Client: My target is ribosome-binding factor A from Alphaproteobacteria: MPSSAPSQRQLRVGEQARHALSDVLQREDMRDPALEGAVISVSEVRMSPDLKIATVFVSPLSGDKEAIIAALNRHARYIRGRVSPALRQMKYMPEFRFHLDTSYENFEKIDRILRSPEVARDLGDADDEDDNG

My starting binder is an antibody Fv: VH: QVQLVQSGAEVKKPGSSVKVSCKASGYIDDKDLIHWVRQAPGQGLEWMGIIQVSYGGAYYNQRFKGRVTITADESTSTAYMELSSLRSEDTAVYYCARYYAFTSSIEYWGQGTLVTVSS VL: DIVMTQTPLSLSVTPGQPASISCRSSQSLLLNPVNTLLHWYLQKPGQSPQLLIYKASNRASGVPDRFSGSGSGTDFTLKISRVEAEDVGVYYCMQTLELPVTFGQGTKLEIK

Co-folded model of the target and the binder:
């Protein structure tokens, strides 16, 4: 039986798919209201051992994140077709399954702490007149 | 592949300071942070602080308030941890480690730097 | 600060037998509905810690499938289905939900 750990082929194909998907999602108009104006980052692509399924983690920068994921999955077959030229070396194109990457939320929380006035100031010397946003 | 390479072992006298460097190689994106963790001989892991290399914001464990300073040089992808007013109980291995936003965990660790404080 | 409590602190296991380590947090480690920020590390003798499990149940790259993590909220378990000689070392749970980052006390695993 093959190992449960990702093979080098799984990792390489996942990274190739990530780049191809990033290009497609940046340039393509899928004519779906949920995707209109959306800027979507592809965080990670994980390949199944047989390379037939690609689990795609995406981080929408704005908009209704759950609706965006649902729309991406509705258009998965179209997206698969548009990605196909970048992955032509594969015997079979993988099925794409899109999932929300919500890990960025924790980074944002930490980043807010690191930027806070309490962390930056010890003596109450504040520059707060030009920061209102 | 990200690698974190730390400066070499040091022997220090009580009351002095030590500055350990941590150079990151490979890809680091703006969502990655550098943590500092120490481990006294035979003891568990103790978190010291965190820094964002791109703008230098740092946050410290209050246990080290006033004694630890964490800084970074973005141009060389290097973080530094300086511990002052050293005591014998500061004898430990000091690790830097990289936080990765996707896993929300500390994923890669430096090799560790032994700092020995003795008279 | 979030307190992390591991049990047992020491474990002696016959090769090929299972092992189980518990970690309890003083508060929920749930970030959002799909992310629980509890992680497991192994520190082998003389080495730096290495990530085994992230977000309660996800194996890190290169980690054998005999390692599994489970749990939610405040109670978490690391299981090794069949312990091997290279599994010896100290296992730590750790949370990244809040600063300061905190670790469990560690569980030393030895082979009988």
């Amino acid at each position: 039986m093959p190992s449960s750990a990702p093979s080098q082929r799984q990792l390489r194909v996942g990274e190739q798919a990530r780049h191809a998907l990033s290009d497609v999602l940046q340039r393509e108009d899928m004519r779906d209201p949920a995707l209109e104006g959306a800027v979507i980052s592809v965080s990670e692509v994980r390949m199944s051992p047989d390379l037939k399924i690609a689990t795609v983690f995406v981080s929408p920068l704005s908009g209704d994140k759950e609706a965006i994921i649902a729309a991406l999955n509705r258009h998965a077959r179209y997206i698969r077709g548009r990605v196909s030229p970048a992955l032509r070396q594969m015997k079979y194109m993988p099925e794409f399954r899109f999932h929300l990457d919500t890990s960025y939320e924790n980074f944002e929380k930490i980043d807010r702490i690191l930027r806070s006035p309490e962390v930056a100031r010890d003596l109450g010397d504040a520059d707060d007149e030009d920061d209102n946003g | 592949q990200v690698q974190l390479v730390q400066s070499g072992a040091e022997v220090k006298k009580p009351g002095s300071s030590v500055k350990v460097s941590c150079k990151a190689s490979g890809y680091i994106d703006d969502k990655d942070l550098i943590h500092w963790v120490r481990q006294a001989p035979g003891q568990g892991l103790e978190w010291m602080g965190i820094i964002q290399v791109s703008y230098g914001g740092a946050y410290y464990n209050q246990r080290f308030k006033g004694r630890v300073t964490i800084t970074a040089d973005e141009s060389t992808s290097t973080a530094y941890m300086e511990l002052s007013s050293l005591r014998s109980e500061d004898t430990a291995v000091y690790y830097c480690a990289r936080y990765y936003a996707f896993t929300s965990s500390i994923e890669y660790w430096g090799q560790g730097t032994l700092v020995t404080v003795s008279s | 600060d979030i307190v992390m409590t591991q049990t047992p602190l020491s474990l002696s296991v016959t090769p090929g037998q299972p092992a189980s380590i518990s970690c309890r947090s003083s508060q929920s480690l749930l970030l959002n509905p799909v992310n629980t920020l509890l992680h497991w590390y192994l520190q082998k003798p003389g080495q730096s810690p290495q990530l085994l499990i992230y977000k309660a149940s996800n194996r890190a790259s290169g980690v054998p499938d005999r390692f599994s993590g489970s749990g939610s909220g405040t109670d978490f378990t690391l299981k090794i289905s069949r312990v091997e000689a290279e599994d010896v070392g100290v296992y730590y749970c750790m949370q990244t939900l809040e600063l300061p980052v905190t670790f469990g006390q560690g569980t030393k695993l030895e082979i009988k």

How does it sit?

Consultant: Each effect I describe rests on a computed assessment of a predicted structure, with nothing measured. HC and LC mark the binder's heavy and light chains, untagged residues are the target's, and numbering is sequential along each chain.

The Fv mainly holds the helical stretch from Y104 to R115. HC K31 and HC L33 lie against F107, HC Y59 and LC L99 meet I113, and HC Y55 covers L114 and R115. HC Y99 hydrogen-bonds to N106, while HC F102 reaches the strand residues E44, R46 and F57. The light chain adds hydrogen bonds to the loop at T102 and S103.

Client: Does binding get worse or better with LC K55→E/LC L97→I?

Consultant: Worse, most likely. LC K55 in CDR-L2 hydrogen-bonds to S103, and the backbone of LC L97 in CDR-L3 bonds to K109. Glutamate reverses the lysine's charge and cannot donate that bond, which may matter, but this design has no reliable pose to check.

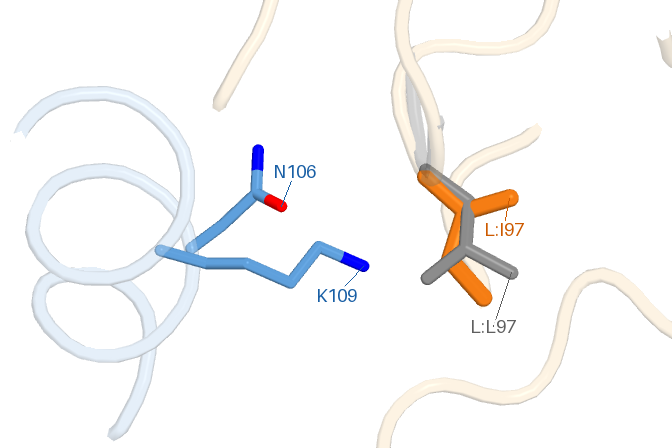
LC L97→I overlaid on the earlier pose near N106 and K109, with the old side chain gray, the new one orange and target residues blue. Here and below, any dashes link polar atoms that lie close in one sampled model; the text follows the consensus of the predictions, so the two can differ.

Client: What does HC Y55→Q/LC L31→N do to the interaction?

Consultant: It is predicted to loosen it. HC Y55 in CDR-H2 bonds to D111 besides covering L114 and R115, and LC L31 in CDR-L1 rests against E105 and N106. Both swaps trade nonpolar surface for an amide, plausibly weakening the packing, though the new pose is uncertain.

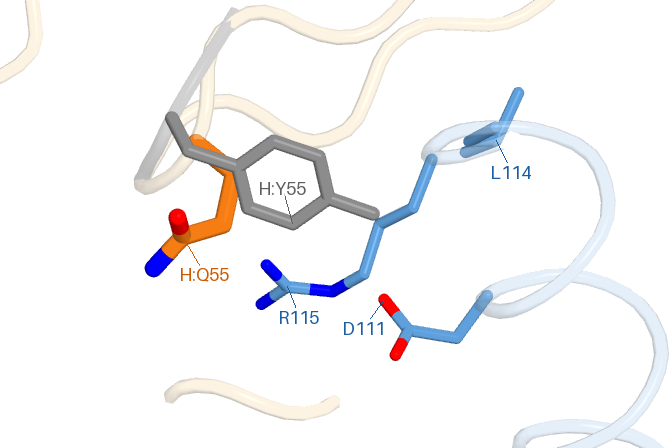
HC Y55→Q overlaid on the earlier pose, with D111, L114 and R115.

Client: Should I prioritize HC Y59→Q/HC A101→S?

Consultant: No, predicted binding falls sharply. HC Y59 in CDR-H2 leans on I113, whereas HC A101 in CDR-H3 only grazes S103 and F107. Losing the ring is a reasonable suspect, but the swaps come together and no dependable pose emerges. The start remains the running best.

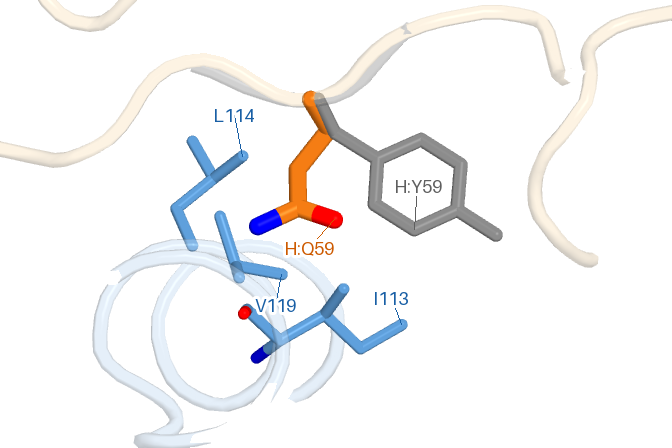
HC Y59→Q overlaid on the earlier pose, with I113, L114 and V119.

Client: Quick check on HC Q52→S/HC A101→H: gain, loss, or wash?

Consultant: A predicted gain, and the new running best. Histidine reaches farther than alanine, meeting S43 and S103 and hydrogen-bonding to D101. In CDR-H2, HC S52 keeps glutamine's faint touch on L114 but not on F107. The pose shifts, bringing HC Y27 onto E15 and costing HC Y55 its bond to D111. The histidine's contacts are suggestive, but neither swap is tested alone.

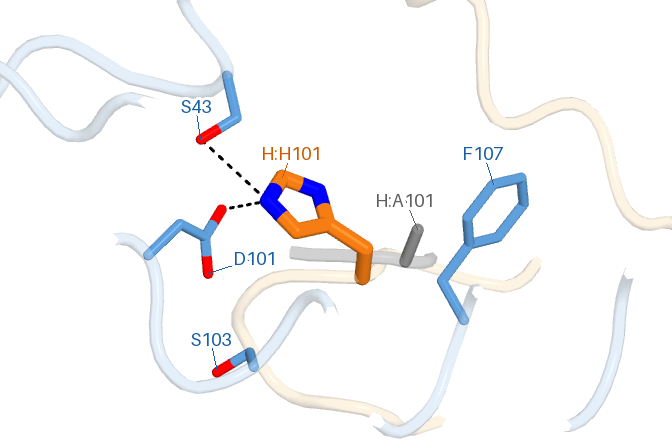
HC A101→H, with S43, D101, S103 and F107.

Client: Is binding preserved, improved, or reduced following HC H101→Y/HC F102→P?

Consultant: Reduced, in the prediction. Tyrosine still bonds to D101 and adds contact with Y104 and F107. Proline keeps the backbone bond to S103 but gives up phenylalanine's hold on R46 and F57, and in the shifted pose HC Y100 loses its bond to E44. The losses on the strands may outweigh the additions.

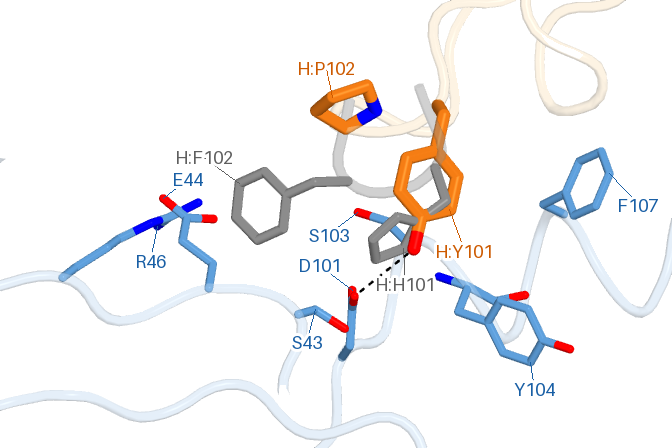
HC H101→Y/HC F102→P, with target residues including R46, D101, S103 and Y104.

Client: Is binding worse or better with HC H101→Y/HC S104→A?

Consultant: Worse is the expectation. This time tyrosine lies against S43 and F107 without bonding to D101, and HC Y27 leaves E15. Alanine, also in CDR-H3, touches N106 as serine does, so the lost bond is a possible cause.

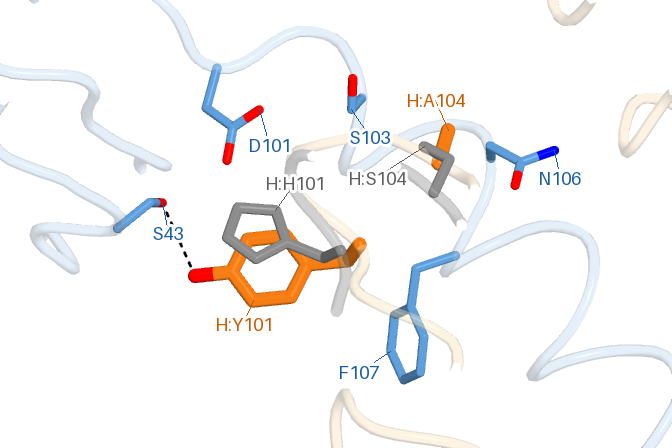
HC H101→Y/HC S104→A, with S43, D101, N106 and F107.

Client: Say what HC H101→D/LC R59→S does to the interaction.

Consultant: It greatly loosens the modelled interaction, leaving no trustworthy pose. Aspartate puts a negative charge where histidine bonds to the acidic D101, so repulsion is plausible. LC R59 in CDR-L2 has no stable target contact, though replacing it also makes the binder more negative.

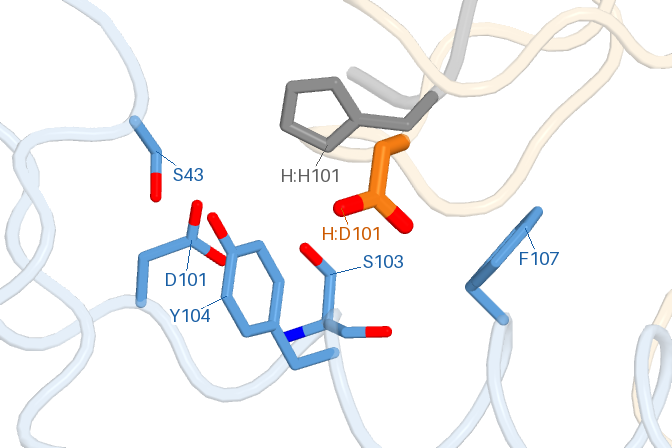
HC H101→D, with S43, D101, S103, Y104 and F107.

Client: Does HC H101→E/HC S104→P deserve priority?

Consultant: No, expected binding drops steeply, and the pose is unresolved. Glutamate again places an acid where the histidine meets D101. Proline replaces a serine that touches N106 and could also distort CDR-H3 by restricting its backbone.

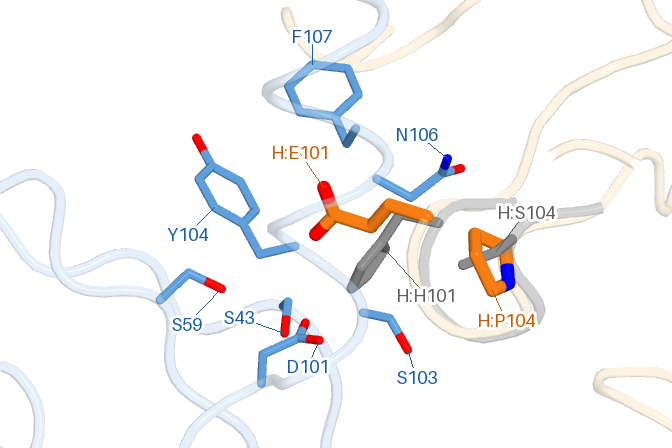
HC H101→E/HC S104→P overlaid on the earlier pose, with S43, D101, S103 and N106.

Client: And HC I106→L: gain, loss, or wash?

Consultant: A computed gain, so it joins the running best. Neither side chain makes lasting target contact from this CDR-H3 position. Elsewhere, HC Y27 gains L11 and HC D30 forms a salt bridge with R18, although it also nears the like-charged E15, and HC S104 leaves N106. The effect appears indirect, perhaps because leucine's different branching changes how the loops settle.

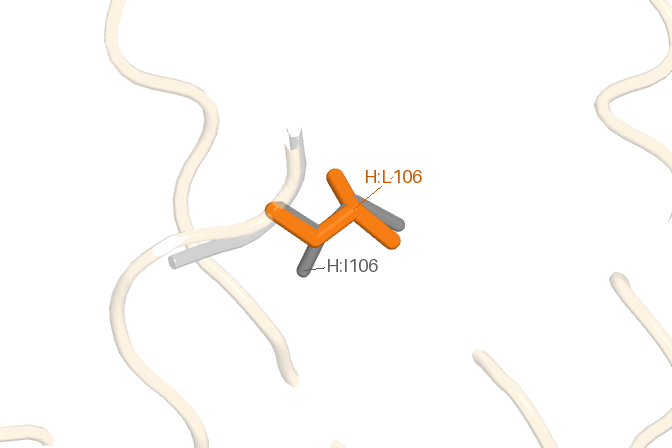
HC I106→L, with the old binder overlaid on the new pose and no target residue near enough to draw.

Client: Does HC Y55→S/LC L97→K preserve, improve, or reduce binding?

Consultant: It greatly reduces predicted binding. Serine merely brushes R115, where tyrosine covers both it and L114. Lysine retains the backbone bond to K109. The pose moves and the bridge from HC D30 to R18 breaks. Serine seems too small to do the ring's work.

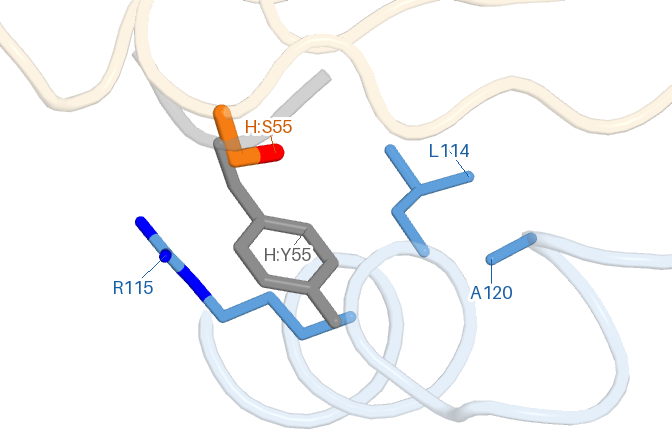
HC Y55→S, with L114, R115 and A120.

Client: Would binding be worse or better with HC F102→Y/LC L97→Y?

Consultant: Far worse, by the prediction. HC F102 nestles against E44, R46, F57 and D101, but tyrosine only skims R46 and S103, suggesting that its hydroxyl fits poorly. LC Y97 keeps the backbone bond to K109 yet may share the blame. The R18 bridge is lost too.

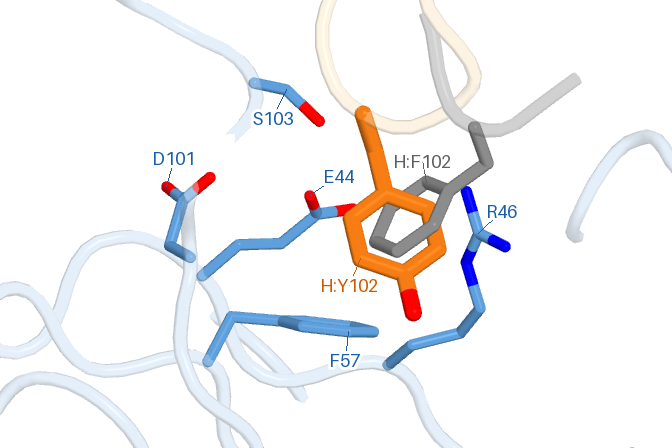
HC F102→Y, with E44, R46, F57, D101 and S103.

Client: What does LC L97→K alone do to the interaction?

Consultant: It is expected to loosen it. The backbone bond to K109 survives, and LC E98 gains a salt bridge to that residue, but HC D30 loses its bridge to R18. The local contacts don't explain the decline. It is milder than with HC Y55→S included, implying that the serine carries its own cost.

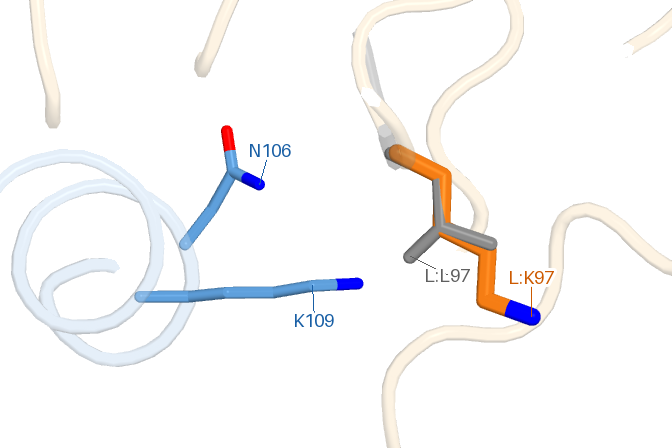
LC L97→K near N106 and K109, with the old binder overlaid on the new pose.

Client: Should I prioritize HC D29→F/LC V34→D when choosing what to make?

Consultant: Yes, predicted binding rises, and this becomes the running best. In CDR-H1, HC D29 sits near the like-charged E15, whereas phenylalanine rests against it, presumably replacing repulsion with packing. In CDR-L1, aspartate touches T102 less than valine does. HC Q1 gains A5 and HC D30 bonds to H19, while HC F102 and LC N32 lose bonds to S103 and T102 respectively. Credit belongs to the pair.

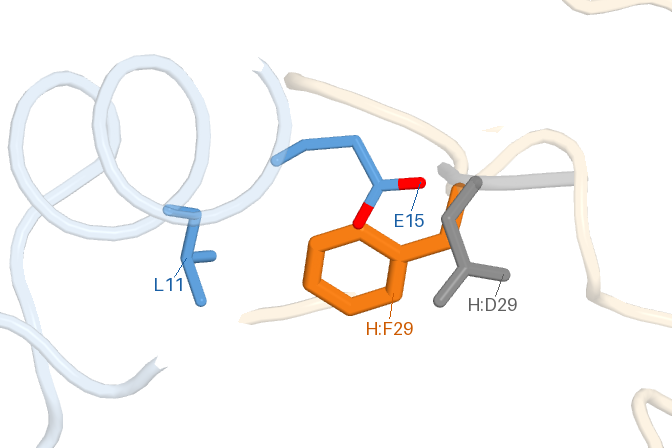
HC D29→F, with L11 and E15.

Client: Gain, loss, or wash for HC F29→D/HC H101→Y?

Consultant: A large predicted loss. The restored aspartate gives up the packing on E15 and lies near another acid, E44. Tyrosine bonds to the backbone of S43 instead of to D101, and the R18 bridge disappears. Its added contact with F107 apparently cannot compensate.

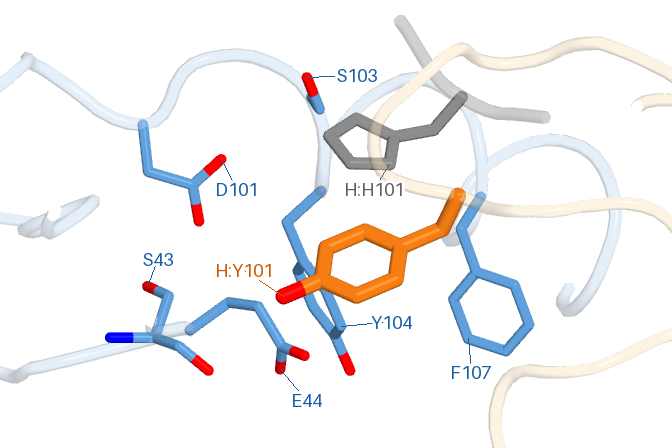
HC H101→Y, with S43, E44, D101 and F107.

Client: Is binding preserved, improved, or reduced after HC Y55→S/HC H101→Y?

Consultant: Much reduced, as modelled. HC Y101 bonds to both D101 and the backbone of S43, but HC S55 loses L114 and hardly reaches R115. The pose shifts, parting HC D30 from R18 and H19. Good contacts at one position seem unable to offset losses elsewhere.

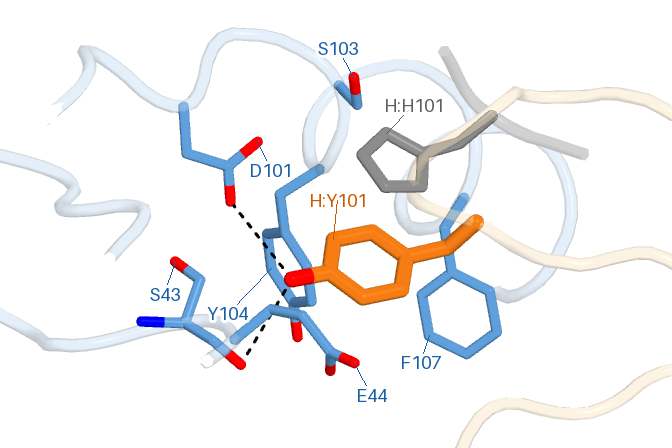
HC H101→Y, with S43, E44, D101, S103 and Y104.

Client: Does HC S52→P/LC N32→G make binding worse or better?

Consultant: Much worse, the prediction says. Proline meets L114 more fully than serine, but HC Y55 loses that contact. Glycine drops the bond from LC N32 to E105, and HC D30 loses its bond to H19. Either swap could also reshape its loop, proline by stiffening it and glycine by freeing it.

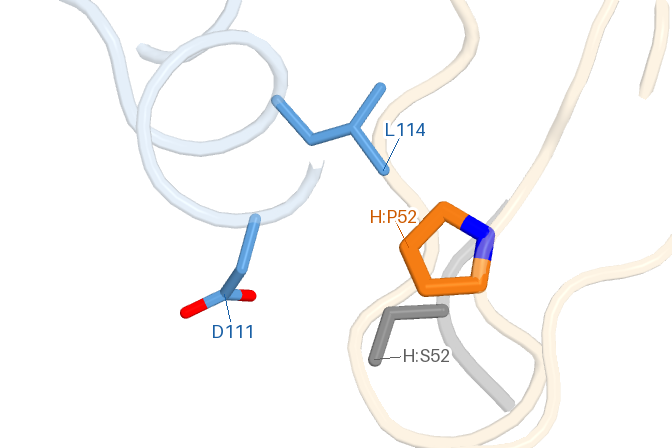
HC S52→P, with D111 and L114.

Client: Which design is best overall?

Consultant: The one carrying HC D29→F/HC Q52→S/HC A101→H/HC I106→L/LC V34→D. It is predicted to bind far better than the start, with a confidently modelled interface: VH: QVQLVQSGAEVKKPGSSVKVSCKASGYIFDKDLIHWVRQAPGQGLEWMGIISVSYGGAYYNQRFKGRVTITADESTSTAYMELSSLRSEDTAVYYCARYYHFTSSLEYWGQGTLVTVSS VL: DIVMTQTPLSLSVTPGQPASISCRSSQSLLLNPDNTLLHWYLQKPGQSPQLLIYKASNRASGVPDRFSGSGSGTDFTLKISRVEAEDVGVYYCMQTLELPVTFGQGTKLEIK

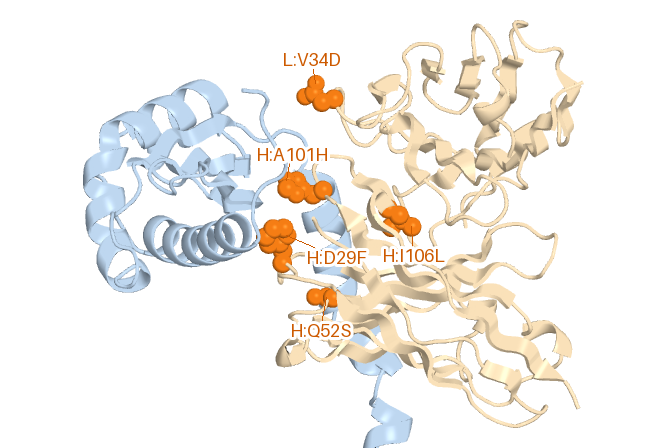
The whole final complex, with the target pale blue, the binder pale orange and side chains that differ from the start as orange spheres.

Client: What does this target want from a binder?

Consultant: The predictions favor aromatic and nonpolar side chains along its helical face: HC L33 at F107 and I110, HC Y59 and LC L99 at I113, and HC Y55 at L114 and R115. Hydrogen bonds border that patch, from HC Y99 to N106, LC N32 to E105 and LC K55 to S103. By the strands and loop, they favor phenylalanine at HC 102 and histidine at HC 101. Near E15 they favor an uncharged ring at HC 29, with HC D30 engaging R18 and H19. Leucine is preferred over isoleucine at HC 106 and over lysine at LC 97.

They argue against acids at HC 29 or HC 101, tyrosine at HC 101, tyrosine or proline at HC 102, and smaller polar residues replacing the CDR-H2 tyrosines. Most of those preferences come from paired swaps, so treat them as leads. Above all, the predictions favor designs that hold the helical face, the strands and the R18 patch together.